# A helical minibinder against a Pediococcus glyoxalase family protein

A phenylalanine stands out on a loop of the target, a glyoxalase family protein from Pediococcus. Side chains from the first and second helices of an 85-residue minibinder gather around its ring. Beside it, the target's helices present a mixture of aromatic and charged groups.

Target sequence: MNIREIDHITLTVADVARSERFYHEVFDMPILTDAPYPGVRAGKQRIYFTTKETQPAIAPAQPTSGSIALSLVAKNPMNEIVNHLKSYFVEIVDEPKQRQGTHGKVQSLLIKDPDGNVVEVANY

Starting binder: SAKKYIEKMLQMHRDAKEKNYTKDDFGSRIFVYVDMNFAGNYKKMPPDVVRAVDLYFDVAKSSDGEFQKKVDESIKIVEKLLKKQ

This is the structural model for those sequences.
């Protein structure tokens, strides 16, 4: 077996349109068209959104909103990330600092999305 | 409190001038803000907060030629709302 990358992930959210607006506006992630599920494009990957009510027949054992944490890598320097988030009045719940990323040290901050998921925004 | 929301609405209007936002940039901010702070439903907030949000939406819907004038007019109204707090 040789896994190269994550292809997509699916988040359980309270409101799909709300999550699409947030990720599209705040992170410039295009809203998917002609995809099997609603969602956004995150670089080469996709983030799909479902609700507790719209789960597929084979679903996660506990499809719960607000239950995940994810890290997003931005190409922008940290000052641009901070200014952009502030322009949307998104609260920074943990201020920029050095953290350990998958590929080495990063500058990163934490926010919460509309469902209370923790989102790290990192720049290598 | 009502005061903090009205202060934020005022800053959002002023950002449009200071950062030279397009009408689309201006409008996108209110949808994210309402989603995050009021779960998409600001109509249950105190009347002065509702009025400040409604003014913002009205400016976002203005014609391109009147947008900047409407921003200036809305700032004056929101400043008066803030003084009442």
């Amino acid at each position: 077996m040789n896994i190269r990358e994550i292809d997509h992930i699916t988040l359980t959210v309270a409101d799909v349109a709300r999550s699409e607006r947030f990720y599209h506006e705040v992170f410039d992630m295009p809203i998917l068209t002609d995809a099997p599920y609603p969602g956004v494009r995150a670089g080469k990957q996709r983030i799909y959104f479902t609700t507790k009510e719209t789960q597929p027949a084979i679903a996660p054992a506990q499809p719960t909103s607000g239950s995940i944490a994810l890290s997003l890598v931005a190409k922008n320097p940290m000052n641009e990330i901070v200014n952009h988030l502030k322009s949307y009045f998104v609260e920074i719940v943990d201020e920029p600092k050095q953290r350990q990323g998958t590929h080495g040290k990063v500058q990163s901050l934490l926010i919460k999305d509309p469902d209370g998921n923790v989102v790290e925004v990192a720049n290598y | 409190s009502a005061k903090k929301y009205i202060e934020k609405m005022l800053q959002m209007h002023r950002d449009a001038k200071e950062k030279n936002y397009t009408k689309d940039d201006f409008g996108s901010r209110i949808f994210v803000y309402v989603d995050m702070n009021f779960a998409g439903n600001y109509k249950k907030m105190p009347p002065d907060v509702v009025r400040a949000v409604d003014l913002y939406f009205d400016v976002a819907k203005s014609s391109d030629g009147e947008f900047q004038k409407k921003v200036d007019e809305s700032i004056k109204i929101v400043e008066k709302l803030l003084k009442k707090q």

Binding is judged here from predicted structures, so both structures and outcomes are computed, not measured.

That phenylalanine is F89. In the starting design, binder residues K8, Q11 and M12 of helix 1 rest against it, as does Y33 of helix 2. Helix 2 also covers the rest of the site: the target's S87 and Y88, its helical stretch from R18 to E25, and its D113 and P114. Each mutant is made from the best design so far, called the incumbent, and compared with it.

## The middle of helix 2

The V32M mutant underperforms the starting design in silico. The binder's V32 sits in helix 2 against the target's E25 and Y88, and with methionine there the binder can no longer be placed reliably on the target. Valine is short and branched, so a reasonable inference is that the longer side chain does not fit the space. Valine stays.

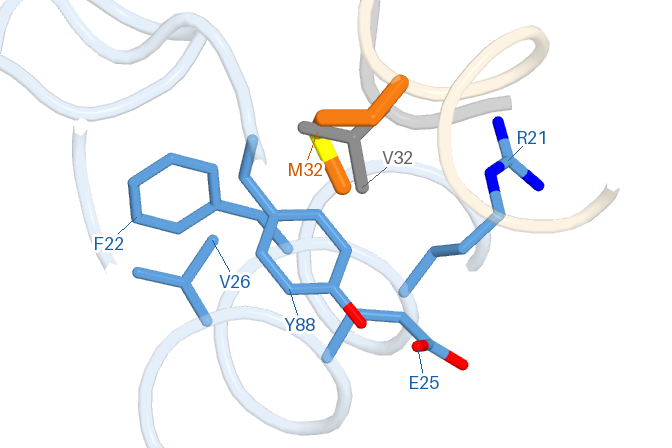
V32M is shown with the old side chain in gray, the new one in orange, and target residues R21, F22, E25, V26 and Y88 in blue. Dashes in these pictures mark polar contacts in a single prediction; a bond that most other predictions lack is treated as absent in the text.

For D35E, about a turn further along, the predicted effect is neutral. The aspartate lies against the target's R18 and forms a salt bridge with R21, while the longer glutamate keeps the R18 contact and moves its salt bridge to R18. The binder's V32 also trades target E25 for F22. One ion pair seems about as useful as the other, and the mutation is not kept.

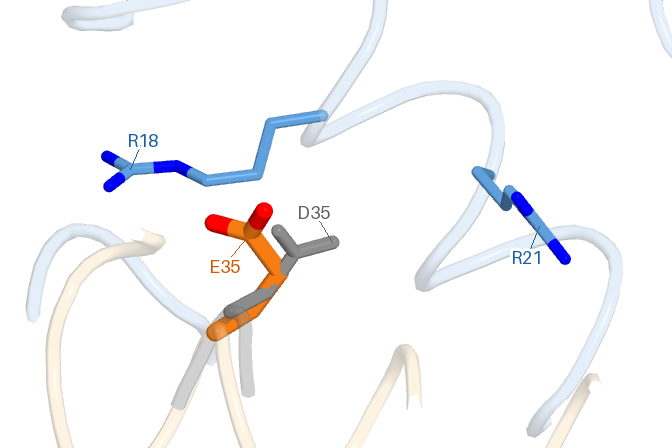
D35E is shown with target residues R18 and R21.

## Helices 1 and 4

M12V performs on a par with the incumbent in silico. Both side chains reach from helix 1 to the target's F89, which suggests that a smaller nonpolar group suffices here. Elsewhere, the binder's S28 settles against target Y88, and its R29 loses a hydrogen bond to the backbone of target S87. Methionine is retained.

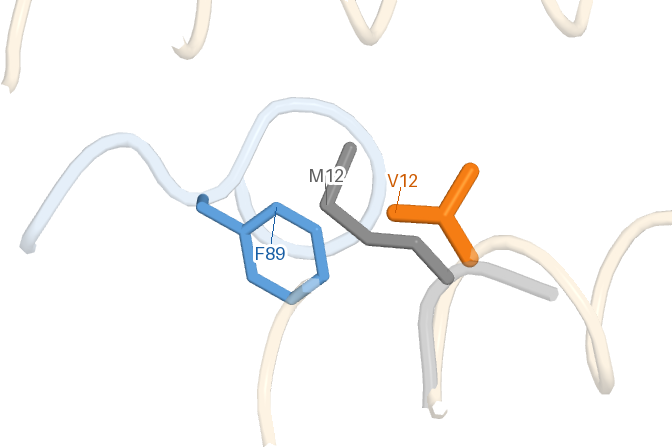
M12V is shown beside target residue F89.

E66D leaves the prediction essentially unchanged. Neither acid at this helix 4 position makes lasting contact with the target, and the charge is conserved. The binder's S28 again gains contact with target Y88, without evident benefit, so the starting design remains the incumbent.

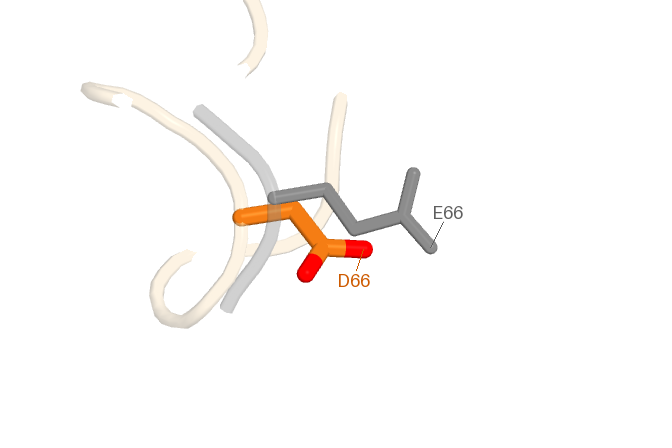
E66D is shown with no target residue close enough to draw.

## The charged patch and the F89 loop

The F31R mutant outperforms the incumbent in silico. On helix 2, the phenylalanine lies against the target's R21. Arginine preserves that contact and adds a salt bridge to target E25. Meanwhile the binder's S28 gains contact with Y88, and its R29 loses the bond to the S87 backbone.

Those secondary shifts also accompany the neutral M12V, so the salt bridge is the likelier source of the gain. Arginine suits such a spot because its long stem can lie along a neighbouring side chain while its charged tip reaches an acid. F31R is carried forward.

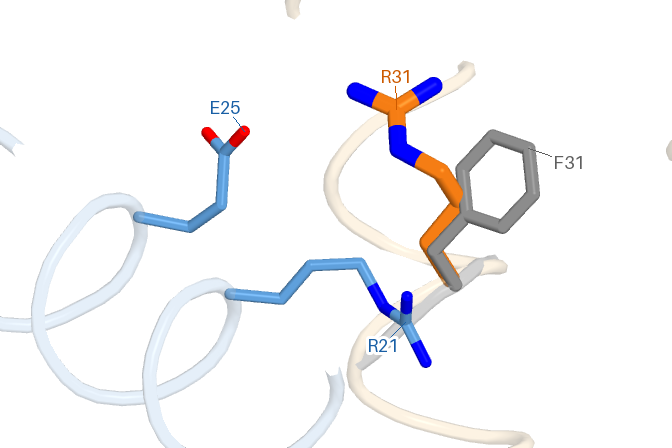
F31R is shown with target residues R21 and E25.

With D15I, in helix 1, the computed result is a tie. The aspartate only grazes the target's F89, whereas isoleucine makes fuller contact with the ring. A nonpolar group beside an aromatic ring looks attractive, but an added contact need not improve a design. D15 stays.

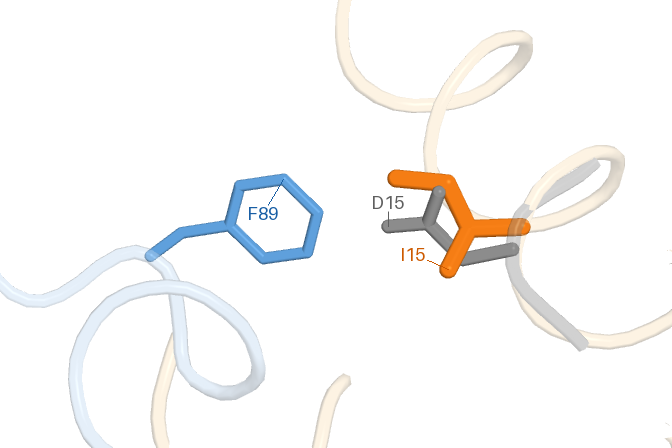
D15I is shown beside target residue F89.

The predicted effect of K8Q, also in helix 1, is positive. Lysine and glutamine both lean on the target's F89, and the contacts do not explain the difference. Possibly a neutral amide is easier than a charged amine to shield from water beside the ring. The incumbent now carries K8Q and F31R.

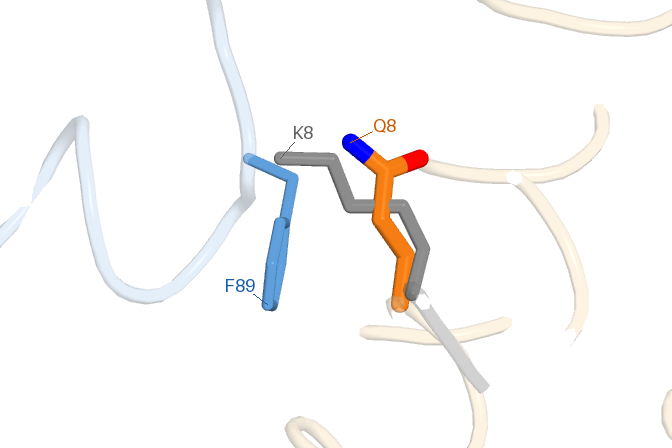
K8Q is shown beside target residue F89.

## The binding faces of helices 1 and 2

M36H underperforms the incumbent by a wide margin in silico. The helix 2 methionine nestles against the target's F22, D113 and P114, while histidine only brushes these residues and K112. Further along the helix, binder S28 loses its packing against Y88, R29 its hydrogen bond to Y88, and R31 its salt bridge to E25. A flexible, nonpolar chain probably fills this spot in a way that a rigid, polar ring cannot, helping to seat the whole helix. Methionine is kept.

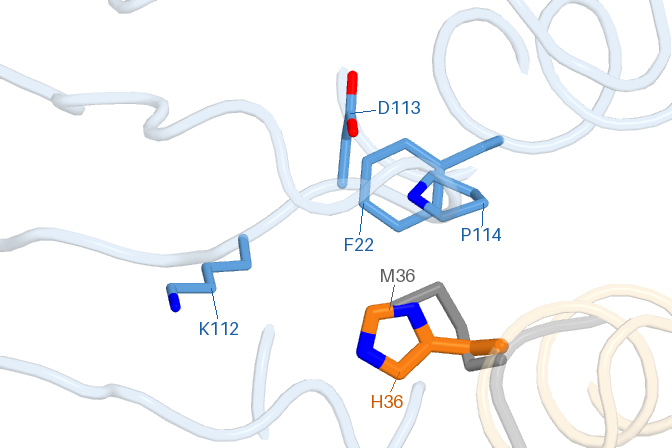
M36H is shown with target residues F22, K112, D113 and P114.

For S28K, the predicted effect is negative. Early in helix 2, the incumbent's serine hydrogen-bonds to the target's E25 and Y88 and sits against the tyrosine. Lysine instead lies along E25 and forms a salt bridge with it. The binder's R31 loses its own bridge to that acid, and R29 exchanges its bond to Y88 for one to the S87 backbone. The lysine appears to compete with R31 while giving up what serine does at Y88, and it is not adopted.

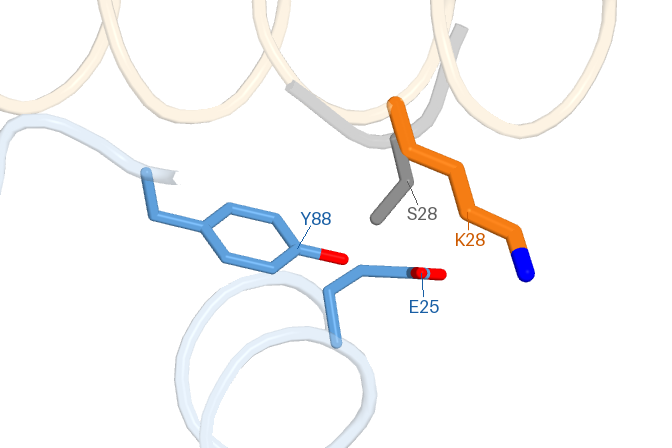
S28K is shown with target residues E25 and Y88.

Q11E makes no appreciable difference in silico. Glutamine and glutamate have nearly the same shape, and either rests against the target's F89 from helix 1. This contact seems indifferent to the added negative charge. The incumbent keeps Q11.

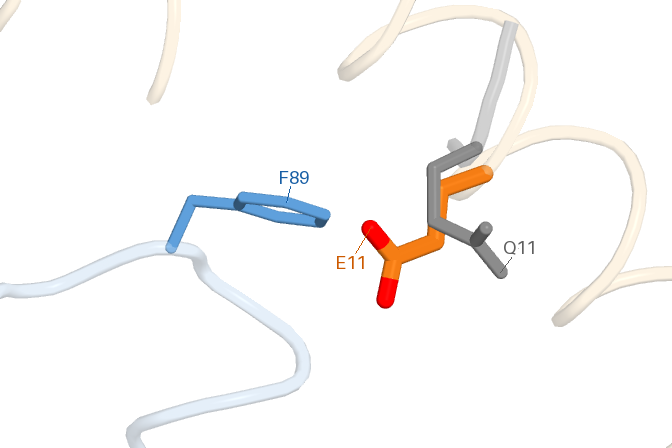
Q11E is shown beside target residue F89.

V32D has a strongly negative predicted effect. In the incumbent, this helix 2 valine is tucked against the target's E25, V26 and Y88, but the mutant yields no trustworthy bound arrangement. Aspartate would presumably bury a charge among nonpolar groups and next to another acid. Together with V32M, this suggests that the position needs both compact size and nonpolar character. Valine stays.

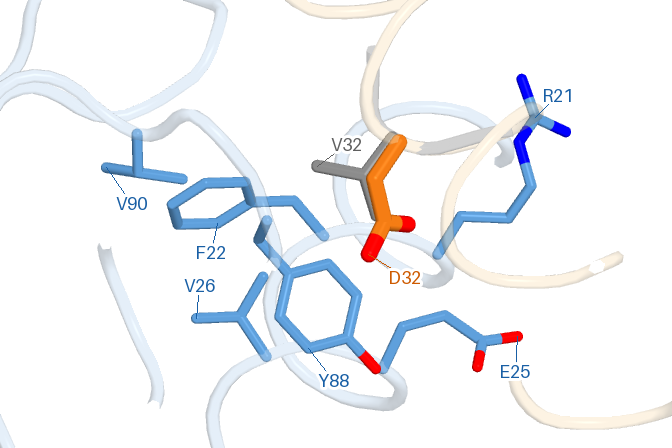
V32D, laid onto the earlier design's pose, is shown with target residues R21, F22, E25, V26, Y88 and V90.

## The edges of the site

The A39E mutant runs level with the incumbent in silico. Position 39 lies in the binder loop after helix 2, where alanine and glutamate alike only skim the target's R18. No salt bridge appears, so placing opposite charges near each other does not ensure that they pair. The mutation is set aside.

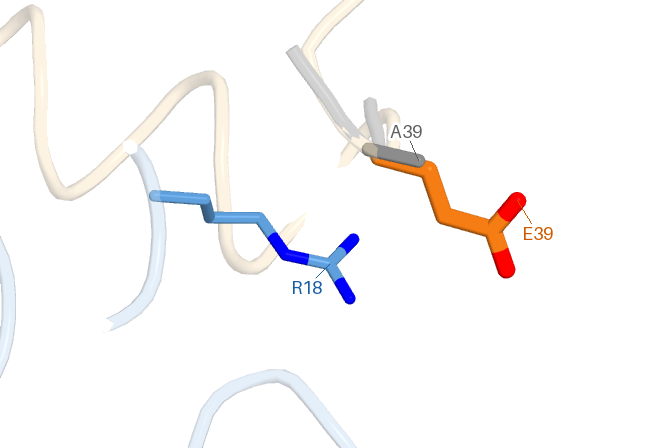
A39E is shown beside target residue R18.

R29H, in helix 2, underperforms in silico. Arginine hydrogen-bonds to the target's S87 and Y88 and lies against the tyrosine. Histidine touches both residues but bonds to neither, probably for lack of reach. The binder also loses the packing of S28 against Y88 and the salt bridge from R31 to E25. Arginine is retained.

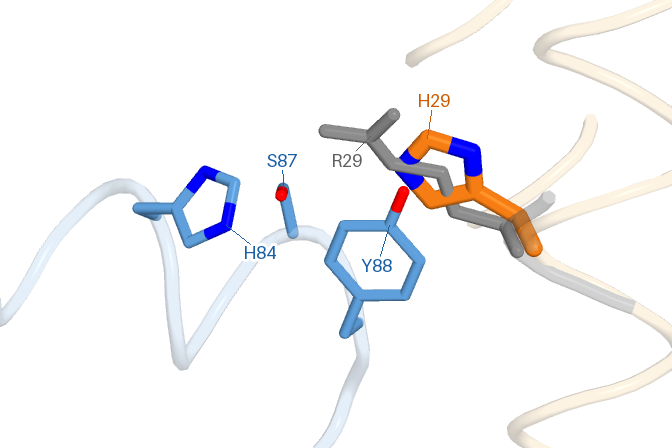
R29H is shown with target residues H84, S87 and Y88.

Back in helix 1, the predicted effect of D15S is negative. The aspartate's faint contact with the target's F89 disappears, as does the salt bridge between binder R31 and target E25. Since isoleucine is tolerated here, loss of the negative charge is an unlikely explanation by itself. Serine may be too small to support the local arrangement, though the contacts do not show how this would affect R31. D15 remains.

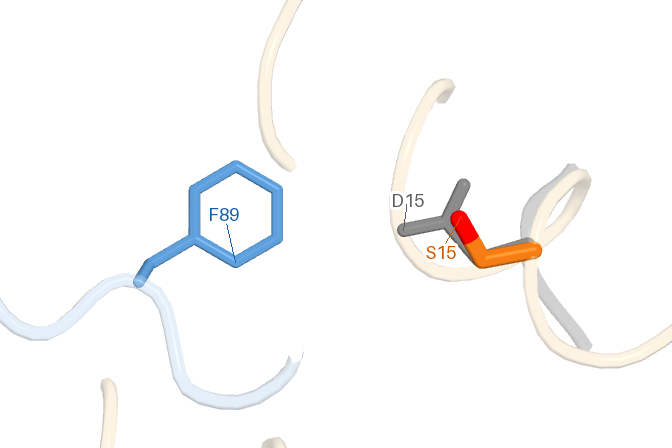
D15S is shown beside target residue F89.

## Behind the binding face

F67M is neutral in silico. Neither side chain at this helix 4 position engages the target steadily, and the binder seems to tolerate one large nonpolar residue in place of another. The incumbent is unchanged.

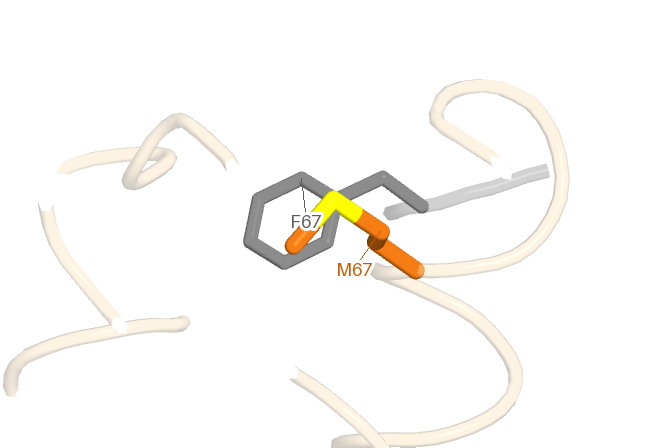
F67M is shown with no target residue near enough to draw.

The F26A mutant outperforms the incumbent in silico. Although position 26 belongs to helix 2, neither phenylalanine nor alanine has a lasting contact with the target. The binder's R29 loses its hydrogen bond to target Y88, which does not account for a gain. Alanine favors helices, and removing the ring may let helix 2 settle differently, but this is conjecture. F26A is kept.

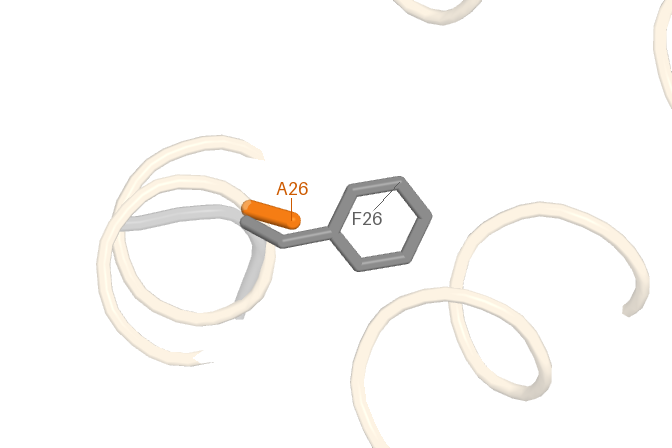
F26A is shown with no target residue close enough to appear.

## The interface as a whole

The best design of the series combines K8Q, F26A and F31R. It far outperforms the starting design in silico, and its interface is predicted with confidence.

Final binder: SAKKYIEQMLQMHRDAKEKNYTKDDAGSRIRVYVDMNFAGNYKKMPPDVVRAVDLYFDVAKSSDGEFQKKVDESIKIVEKLLKKQ

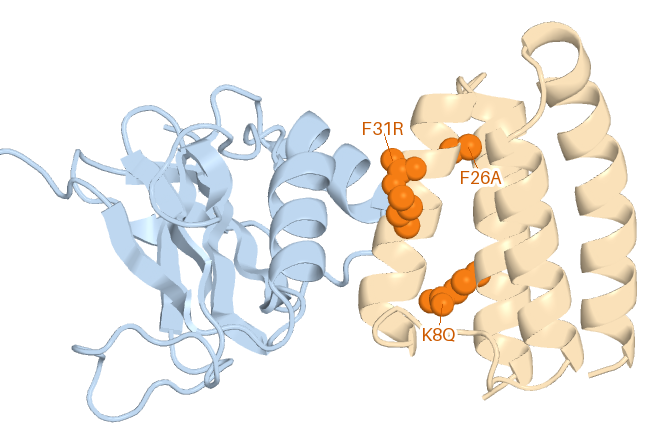
The final complex is shown with the target in pale blue, the binder in pale orange, and the side chains changed by K8Q, F26A and F31R as orange spheres.

The predictions favor a binder whose helix 2 carries the interface on well-fitted nonpolar side chains. Position 32 calls for a compact one, valine, against the target's E25, V26 and Y88. Position 36 is well served by a flexible methionine against the target's F22, D113 and P114.

Around these, the favored polar residues each have a partner on the target. A small serine at 28 bonds to E25 and Y88, and a long arginine at 29 reaches S87 and Y88. Arginine at 31 pairs with E25, and either acid at 35 pairs with a nearby arginine.

The target's F89 is covered by binder positions 8, 11, 12 and 33. Glutamine is preferred to lysine at 8, while 11 accepts glutamine or glutamate and 12 accepts methionine or valine. The tyrosine at 33 is untested. Away from the contact surface, alanine is favored over phenylalanine at 26.

The predictions argue against a longer or charged side chain at 32, histidine at 29 or 36, lysine at 28 and serine at 15. They also suggest protecting the salt bridge from binder R31 to target E25, since every mutant seen to lose it underperforms in silico.